# Mutating a minibinder against proline racemase

The target is a bacterial proline racemase: MPNDNFNRLSTKFAPDRRKPGPSHSRLRSLEVIDTQAGGDVSRIVLGGIDKLEGRSVLEKMRYLERHGDGLRRLLLSEPYGDPAMSVNLVVEPSHPQAQAGYIIMEAMGYPMYSGSNTICTATTILQSGWVPMQEGRQELVLESPAGLAHITAQNRDGRVESITTQGEPAFVAARGLVVEVPLYGKVVYDVVWSGAYFALVDATAVGFKLTQEESIALTAFGDAFVRAVRAEFAEEHPELGKVGPLPFAHFMGPVEKVDKDGFQARSATYVHPGVICRSPTGTGTSARLALMYENGEITDGQWLETISPRNTRFIGTVIGAAKVGKYKAMHSHITGRAWTLAHLKMVVDLDDPMVDISDLEHLFSRSGH

The starting binder: MKRYEFEFDSRRAALHAYAYLYESLKQRGYTVIMVKDGMRLISPDGKEKLLRVKLKKEGDKYYLLIEV

Co-folded model of the target and the binder:
């Protein structure tokens, strides 16, 4: 029998089915599906958390922020996660039109809305069977902290091939600003709101082609640039008020017309502190669209495909004019595709000294109790 | 004090080297804050120092000058 050693190893290490005992009452579990859209990792929590107070997704997000922030810290820190991830907690919606709700958690806090997170969450909700998938075009409504997200899915053979979702109305807050960036010199930029404030910079003017080989250089520039911008730019949002310091820069490659109604441009998004996104980002694509729309370079029904240094892509489509306070604004849709990376049952032992249980322990569903 | 001079054919190459210095220091555990005269470094034990860095053009060449 030439393979007896192989068989011996297999049988000795076969896992037994294990039942939890009384000592496992401190174990908690999370039902997790990890995804990526354009290279941006989004962790979707489908189960294990059910102790959120609030009459709406927004109120549940506020509760999580004030009394449950340990979950965000856990899932975005080693060894359970990574600060560069996004996490989406699926919750019951409050709005009668919504089929599910979701709360976004990132290293910077709790974004009210995000196109890439919406793409990943909607894909997971359909592919997991939380909402039954239908072939072809499917309409779906989710509740975000910012309100309803209206989603169009294109489905084939049980898979979501694309998600199109609304962008937040985007507006140009300031144009032609100049800041002195240490060692790099004077940098001309614009500020656009597309769910957060973006400092938009011409990539050619600052010497970037937006390739993967430039990732370190883009990160160093972005850090110095955003720090310099933050020292000068502190405008409130006209409707939301104080929204914190400007978190993003967006590097704008040259625009090329590639279709009667379509454009392409290389793009990169810097997230403070110290991250170049793997994708162009949905919000970065919307910000760039708003600037182009204000400049008369793009109009209703036309689209821009943004291409990141890693050659990942999003498509932003101009829907039409909007208003945000006194600003002329633009509605857009963002189209992308999410890919499943892993199905996980994540285990958290509340007795583990690596686990900070503050603002966390009370959130978990009771495990076998 | 030790002084280092690095020669480059373009401003882009010099700034790329500056960015690699920034990244290398972060990987060693420093908090790195770019300031007018170089980089303010905060070591893991909380000590601060200024790494002086200047970019200088002479003729068709660029120089990254570093004073430790």
């Amino acid at each position: 029998m030439p393979n007896d050693n192989f068989n011996r190893l297999s049988t000795k290490f076969a896992p037994d089915r294990r039942k939890p005992g009384p000592s496992h009452s401190r174990l908690r579990s999370l039902e997790v599906i990890d995804t990526q859209a354009g290279g941006d990792v989004s962790r979707i929590v489908l189960g294990g958390i059910d102790k959120l107070e609030g009459r709406s997704v927004l109120e549940k997000m506020r509760y999580l922020e004030r009394h449950g922030d340990g979950l965000r810290r856990l899932l975005l820190s080693e060894p359970y996660g990574d600060p560069a991830m996004s996490v989406n907690l699926v919750v019951e919606p409050s709005h009668p039109q919504a089929q599910a709700g979701y709360i976004i958690m990132e290293a910077m806090g709790y974004p009210m809305y995000s196109g890439s997170n919406t793409i990943c969450t909607a894909t997971t909700i359909l592919q997991s069977g939380w909402v039954p998938m239908q072939e072809g075009r499917q309409e779906l409504v989710l509740e975000s902290p910012a309100g309803l997200a209206h989603i169009t899915a294109q489905n084939r053979d049980g898979r979501v091939e694309s998600i199109t979702t609304q962008g937040e109305p985007a507006f140009v807050a300031a144009r032609g600003l100049v800041v002195e960036v240490p060692l790099y010199g004077k940098v001309v930029y614009d500020v656009v709101w597309s769910g957060a404030y973006f400092a938009l910079v011409d990539a050619t003017a600052v010497g970037f082609k937006l390739t993967q080989e430039e990732s370190i250089a883009l990160t160093a520039f972005g850090d110095a640039f955003v720090r310099a911008v933050r020292a000068e730019f502190a405008e409130e949002h006209p409707e939301l008020g104080k929204v914190g310091p400007l978190p993003f820069a967006h590097f704008m490659g040259p625009v090329e017309k590639v279709d009667k109604d379509g454009f392409q441009a290389r793009s990169a998004t810097y997230v403070h502190p110290g991250v170049i996104c793997r994708s162009p980002t949905g919000t970065g694509t919307s910000a760039r669209l708003a600037l182009m729309y204000e400049n008369g370079e793009i109009t209703d029904g036309q689209w821009l495909e943004t291409i990141s240094p890693r050659n990942t892509r999003f498509i932003g489509t101009v829907i039409g004019a909007a208003k945000v306070g006194k600003y002329k604004a633009m509605h857009s849709h963002i189209t992308g595709r999410a890919w499943t990376l892993a199905h996980l049952k994540m285990v958290v032992d509340l007795d583990d000294p690596m686990v900070d249980i503050s603002d966390l322990e009370h959130l978990f569903s009771r495990s076998g109790h | 004090m030790k002084r280092y001079e690095f020669e480059f054919d373009s401003r882009r190459a010099a700034l790329h080297a500056y960015a690699y210095l920034y990244e290398s220091l972060k990987q060693r555990g420093y908090t790195v804050i770019m300031v007018k005269d170089g980089m303010r470094l905060i070591s893991p034990d909380g000590k601060e120092k200024l790494l002086r860095v200047k970019l200088k053009k002479e003729g068709d060449k660029y120089y990254l000058l570093i004073e430790v």

All structures and mutation effects described here come from computational prediction, and none has been measured.

## Mutant 1: E23N/V53W

May I ask whether E23N/V53W is bad news for binding?

Prediction: Yes, very bad news, and the starting design remains the running best. Binder E23, in the first helix, originally rests against target I216, while binder V53, in the fourth strand, grazes target L183. The mutant has no reliable bound pose. The shorter asparagine may lose packing, or the bulky tryptophan may crowd its neighbours, but their effects cannot be separated.

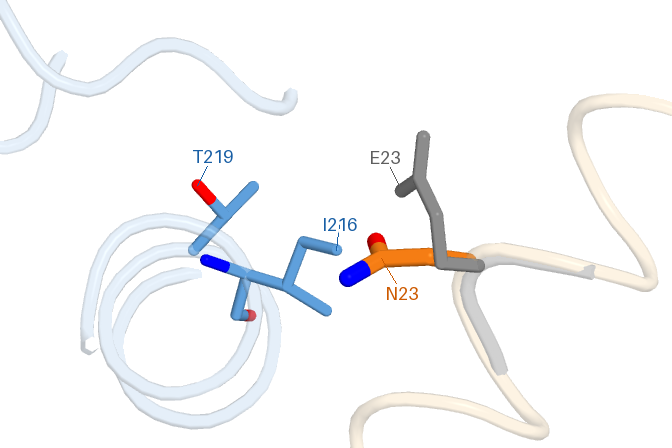
E23N overlaid on the earlier pose, with the old side chain gray, the new one orange, and target I216 and T219 blue. Dashes in these pictures mark polar contacts in a single prediction; the discussion ignores those that don't recur across predictions.

## Mutant 2: E23M/V35T

How does E23M/V35T compare with the running best in affinity?

Prediction: It outperforms the starting design, and both mutations carry forward. Binder M23 keeps the contact with target I216 and also reaches T219, while binder loop residue T35 only brushes target P182, as valine does. Elsewhere, binder R11 gains a hydrogen bond to the target's L183 backbone, and binder Y18 and L55 lose their packing against target Y184 and L183, respectively. Methionine plausibly suits the nonpolar I216 better than charged glutamate, though threonine may also contribute.

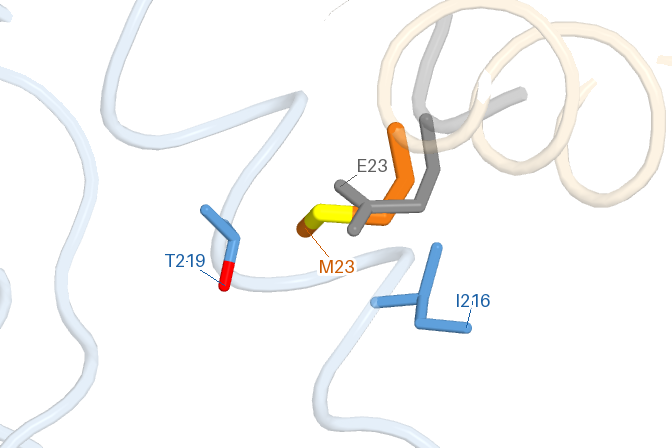
E23M beside target I216 and T219.

## Mutant 3: Y18A

Does Y18A improve binding, or is it a liability?

Prediction: Neither; it is about neutral, and the running best keeps Y18. The tyrosine lies against target L183, which alanine scarcely reaches. Binder M34 and V53 now meet L183, perhaps compensating for the missing ring, although M34 lets go of target A220.

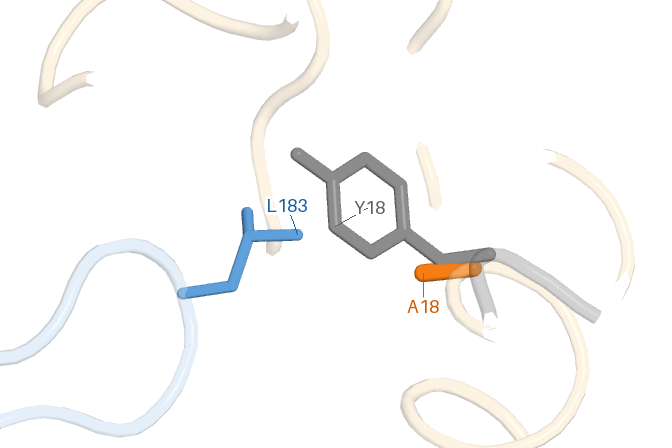
Y18A beside target L183.

## Mutant 4: A19R

Does A19R show enhanced affinity over the running best?

Prediction: No, greatly diminished, so A19 stays. This alanine in the binder's first helix nestles against target I216 and A217. With arginine, no convincing complex emerges, suggesting that the spot has too little room for a long, charged side chain.

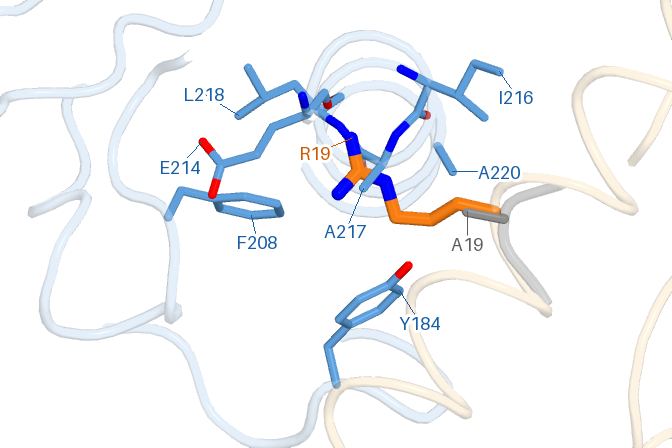
A19R overlaid on the earlier pose, among target Y184, F208, E214, I216, A217, L218 and A220.

## Mutant 5: R12Y/K26Y

Before I order R12Y/K26Y, tell me: does it hurt binding?

Prediction: Yes, binding suffers badly, and neither mutation is kept. In the binder's first helix, R12 forms a salt bridge with target E214 and a hydrogen bond to the target's G207 backbone, while K26 hydrogen-bonds to the target's P273 backbone. The mutant cannot be placed with confidence. Tyrosines remove both positive charges and add rigid bulk, so either mutation could be responsible.

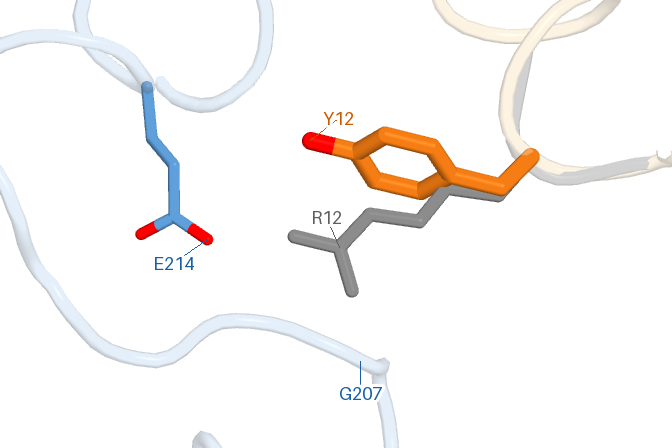
R12Y overlaid on the earlier pose, near target G207 and E214.

## Mutant 6: M34H/S43D

If you don't mind my asking, is M34H/S43D bad news for binding?

Prediction: Yes, it is far worse, and the running best stands. Binder M34, in the second strand, sits against target A220 and A224, whereas binder S43, in the third, has no lasting contact with the target. The mutant's pose is uncertain. Polar histidine may suit those alanines poorly, but this pair cannot rule out harm from the aspartate.

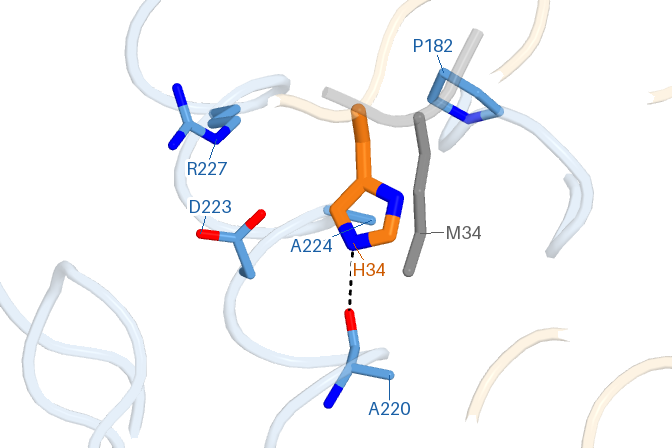
M34H near target P182, A220, D223, A224 and R227.

## Mutant 7: Y22E

When you have a moment, how does Y22E compare with the running best in affinity?

Prediction: It falls far short and is dropped. Binder Y22, in the first helix, covers target T219, A220 and D223 and hydrogen-bonds to D223. Glutamate leaves no dependable pose, probably because it removes the ring's packing surface and brings a negative charge near that aspartate.

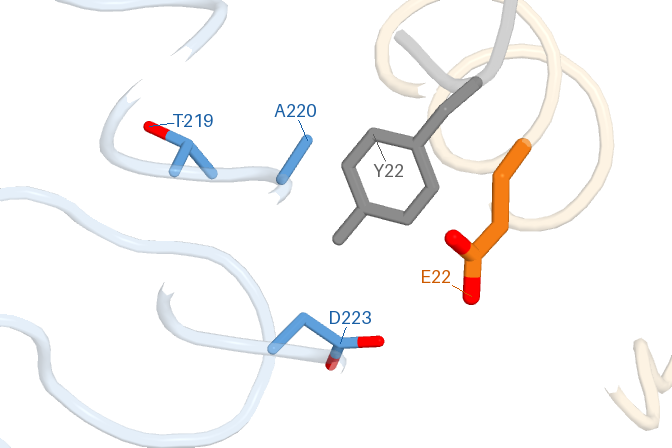
Y22E beside target T219, A220 and D223.

## Mutant 8: Y22W

Does Y22W improve binding, or is it a liability?

Prediction: It improves binding and joins the running best. Binder W22 covers the same target residues, T219, A220 and D223, but without the hydrogen bond to D223. Binder M34 also gains contact with target P182. The broader ring appears to be worth more here than tyrosine's hydroxyl.

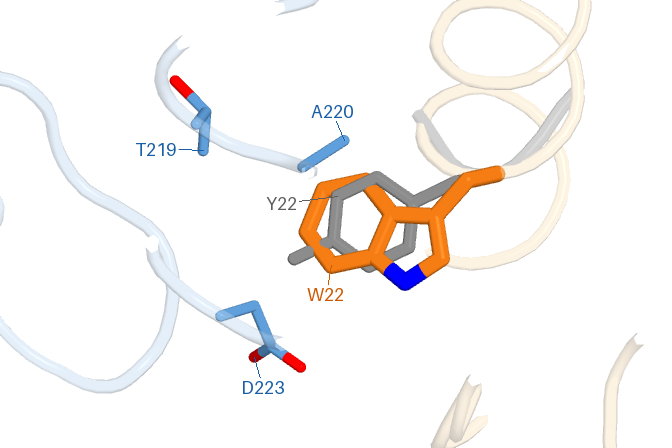
Y22W beside target T219, A220 and D223.

## Mutant 9: M34H

Does M34H alone enhance affinity over the running best?

Prediction: No, affinity is sharply diminished, and M34 stays. Methionine lies against target P182, A220 and A224. Histidine instead hydrogen-bonds to the A220 backbone and touches D223 and A224, while binder Y18 regains target Y184. The new bond apparently cannot make up for losing a flexible, nonpolar side chain. M34H may therefore be enough to explain mutant 6.

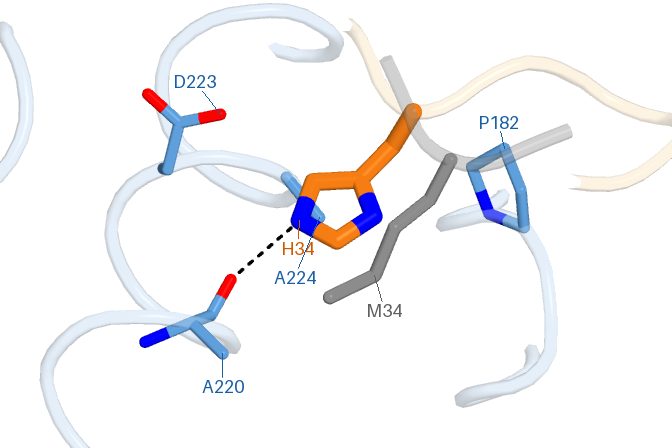
M34H near target P182, A220, D223 and A224.

## Mutant 10: I33K

Before I33K goes on the order sheet, does it hurt binding?

Prediction: Yes, severely, so I33 is retained. This isoleucine in the binder's second strand leans on target R227. Lysine makes no persistent target contact, and binder M23 loses touch with target T219. Lost packing and repulsion between lysine and arginine are plausible causes.

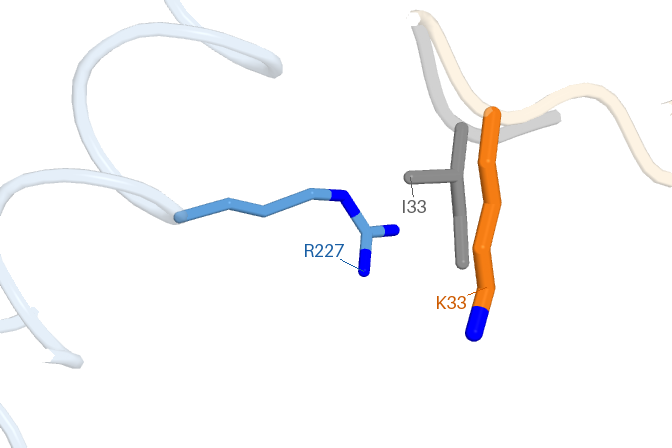
I33K near target R227.

## Mutant 11: T35F

May I ask whether T35F is bad news for binding?

Prediction: Yes, it is bad news, and T35 stays. From this binder loop, threonine and phenylalanine alike only skim target P182, so the contacts do not explain the decline.

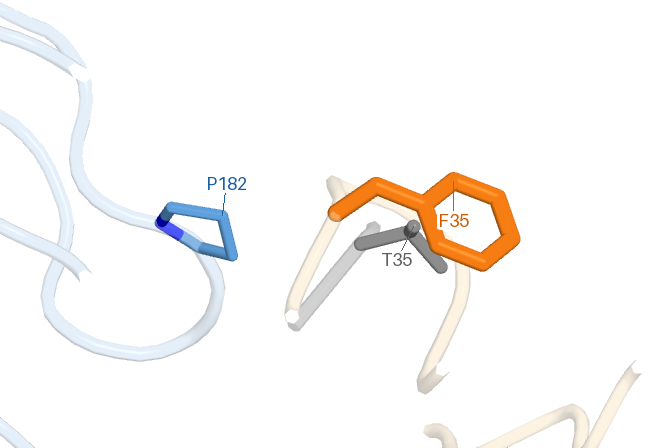
T35F near target P182.

## Mutant 12: K36N

Could you tell me how K36N compares with the running best in affinity?

Prediction: It comes out ahead and becomes the running best. Binder loop residue K36 hardly reaches target P182, whereas N36 settles against it and hydrogen-bonds to the target's L183 backbone. The short amide seems well sized for this stretch of exposed backbone.

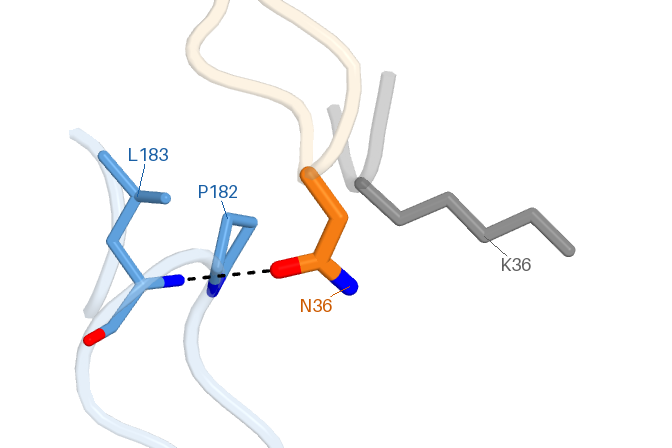
K36N beside target P182 and L183.

## Mutant 13: M34H

With binder N36 in place, does M34H improve binding, or is it a liability?

Prediction: It is a serious liability and is again discarded. Binder M34 now spans target P182, L183, A220 and A224, and histidine yields no trustworthy pose. Every mutant carrying H34 is consistent with this patch preferring a nonpolar partner.

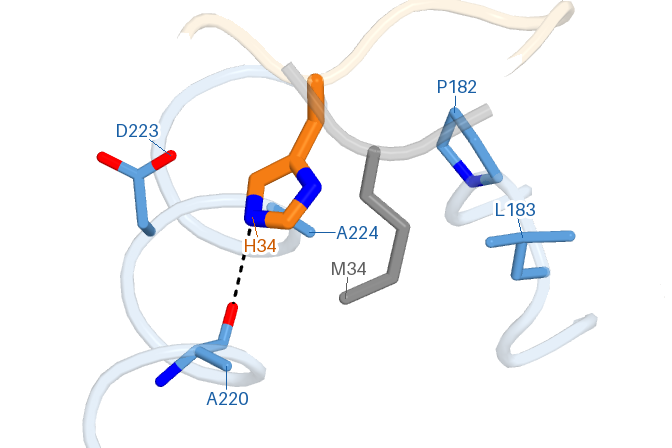
M34H near target P182, L183, A220, D223 and A224.

## Mutant 14: W22Y

Does W22Y show enhanced affinity over the running best?

Prediction: No, diminished, so the binder keeps W22. Tyrosine still contacts target T219, A220 and D223 and restores the hydrogen bond to D223. The reversal agrees with mutant 8, suggesting again that ring area matters more than that bond.

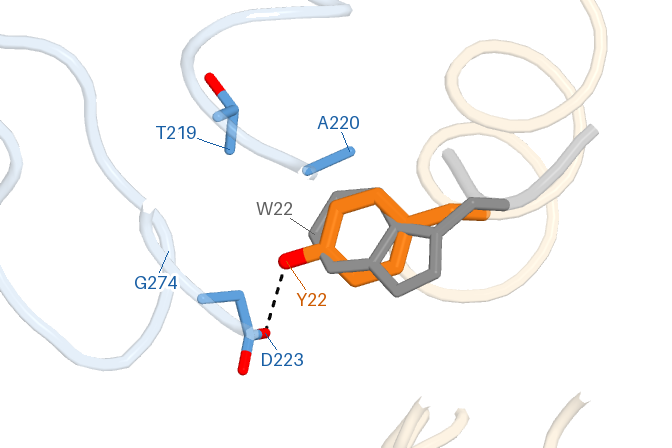
W22Y near target T219, A220, D223 and G274.

## Mutant 15: A19M

Before I order A19M, tell me: does it hurt binding?

Prediction: Yes, binding suffers greatly, and the running best is unchanged. Binder A19 fits against target I216 and A217, but methionine leaves the binder without a credible placement. Since uncharged methionine fails as arginine does, size is the likely problem.

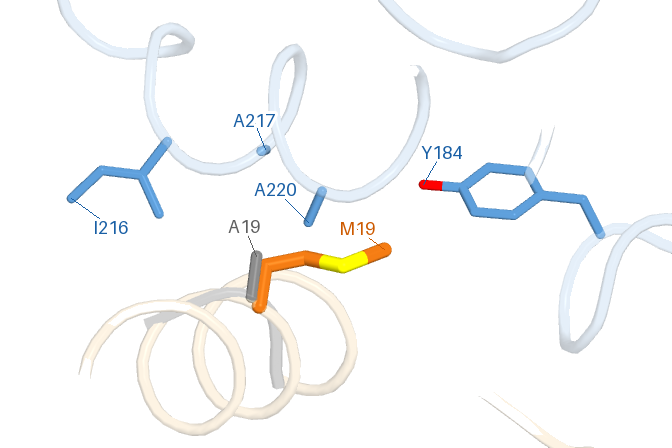
A19M among target Y184, I216, A217 and A220.

## Which design is best overall?

Mutant 12, carrying Y22W/E23M/V35T/K36N, has a confidently modelled interface and is predicted to bind far better than the starting design.

Its sequence: MKRYEFEFDSRRAALHAYAYLWMSLKQRGYTVIMTNDGMRLISPDGKEKLLRVKLKKEGDKYYLLIEV

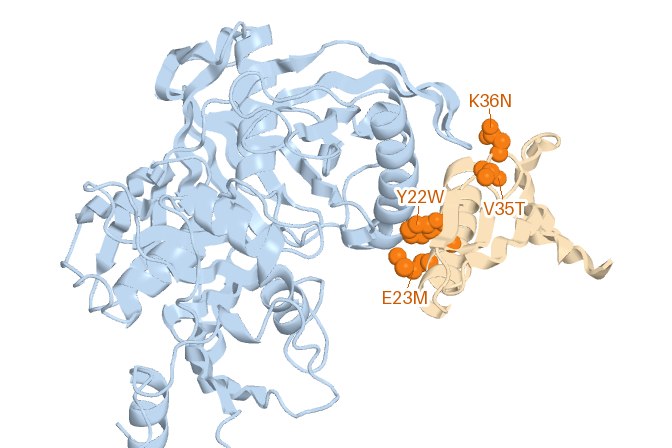
The final complex, with the target pale blue, the binder pale orange, and side chains that differ from the start as orange spheres.

## What does this target want from a binder?

The predictions favor mostly nonpolar packing along the target helix from I216 to R227. On the binder's first helix, that means a small residue at 19 against target I216 and A217, a broad aromatic at 22 over target T219, A220 and D223, and probably methionine at 23, although it improves the design only in a pair with V35T. On the second strand, they favor isoleucine at 33 against target R227 and methionine at 34, bridging the target helix and target P182 and L183.

Around that second patch, binder L15 and Y18 add packing, though the Y18 ring appears dispensable. Binder R11 and N36 hydrogen-bond to the target's L183 backbone, with asparagine preferred to lysine at 36.

The predictions disfavor bulk at binder position 19, glutamate at 22, lysine at 33, histidine at 34 and phenylalanine at 35. E23N/V53W and R12Y/K26Y are also disfavored as pairs, with the share of each mutation unknown.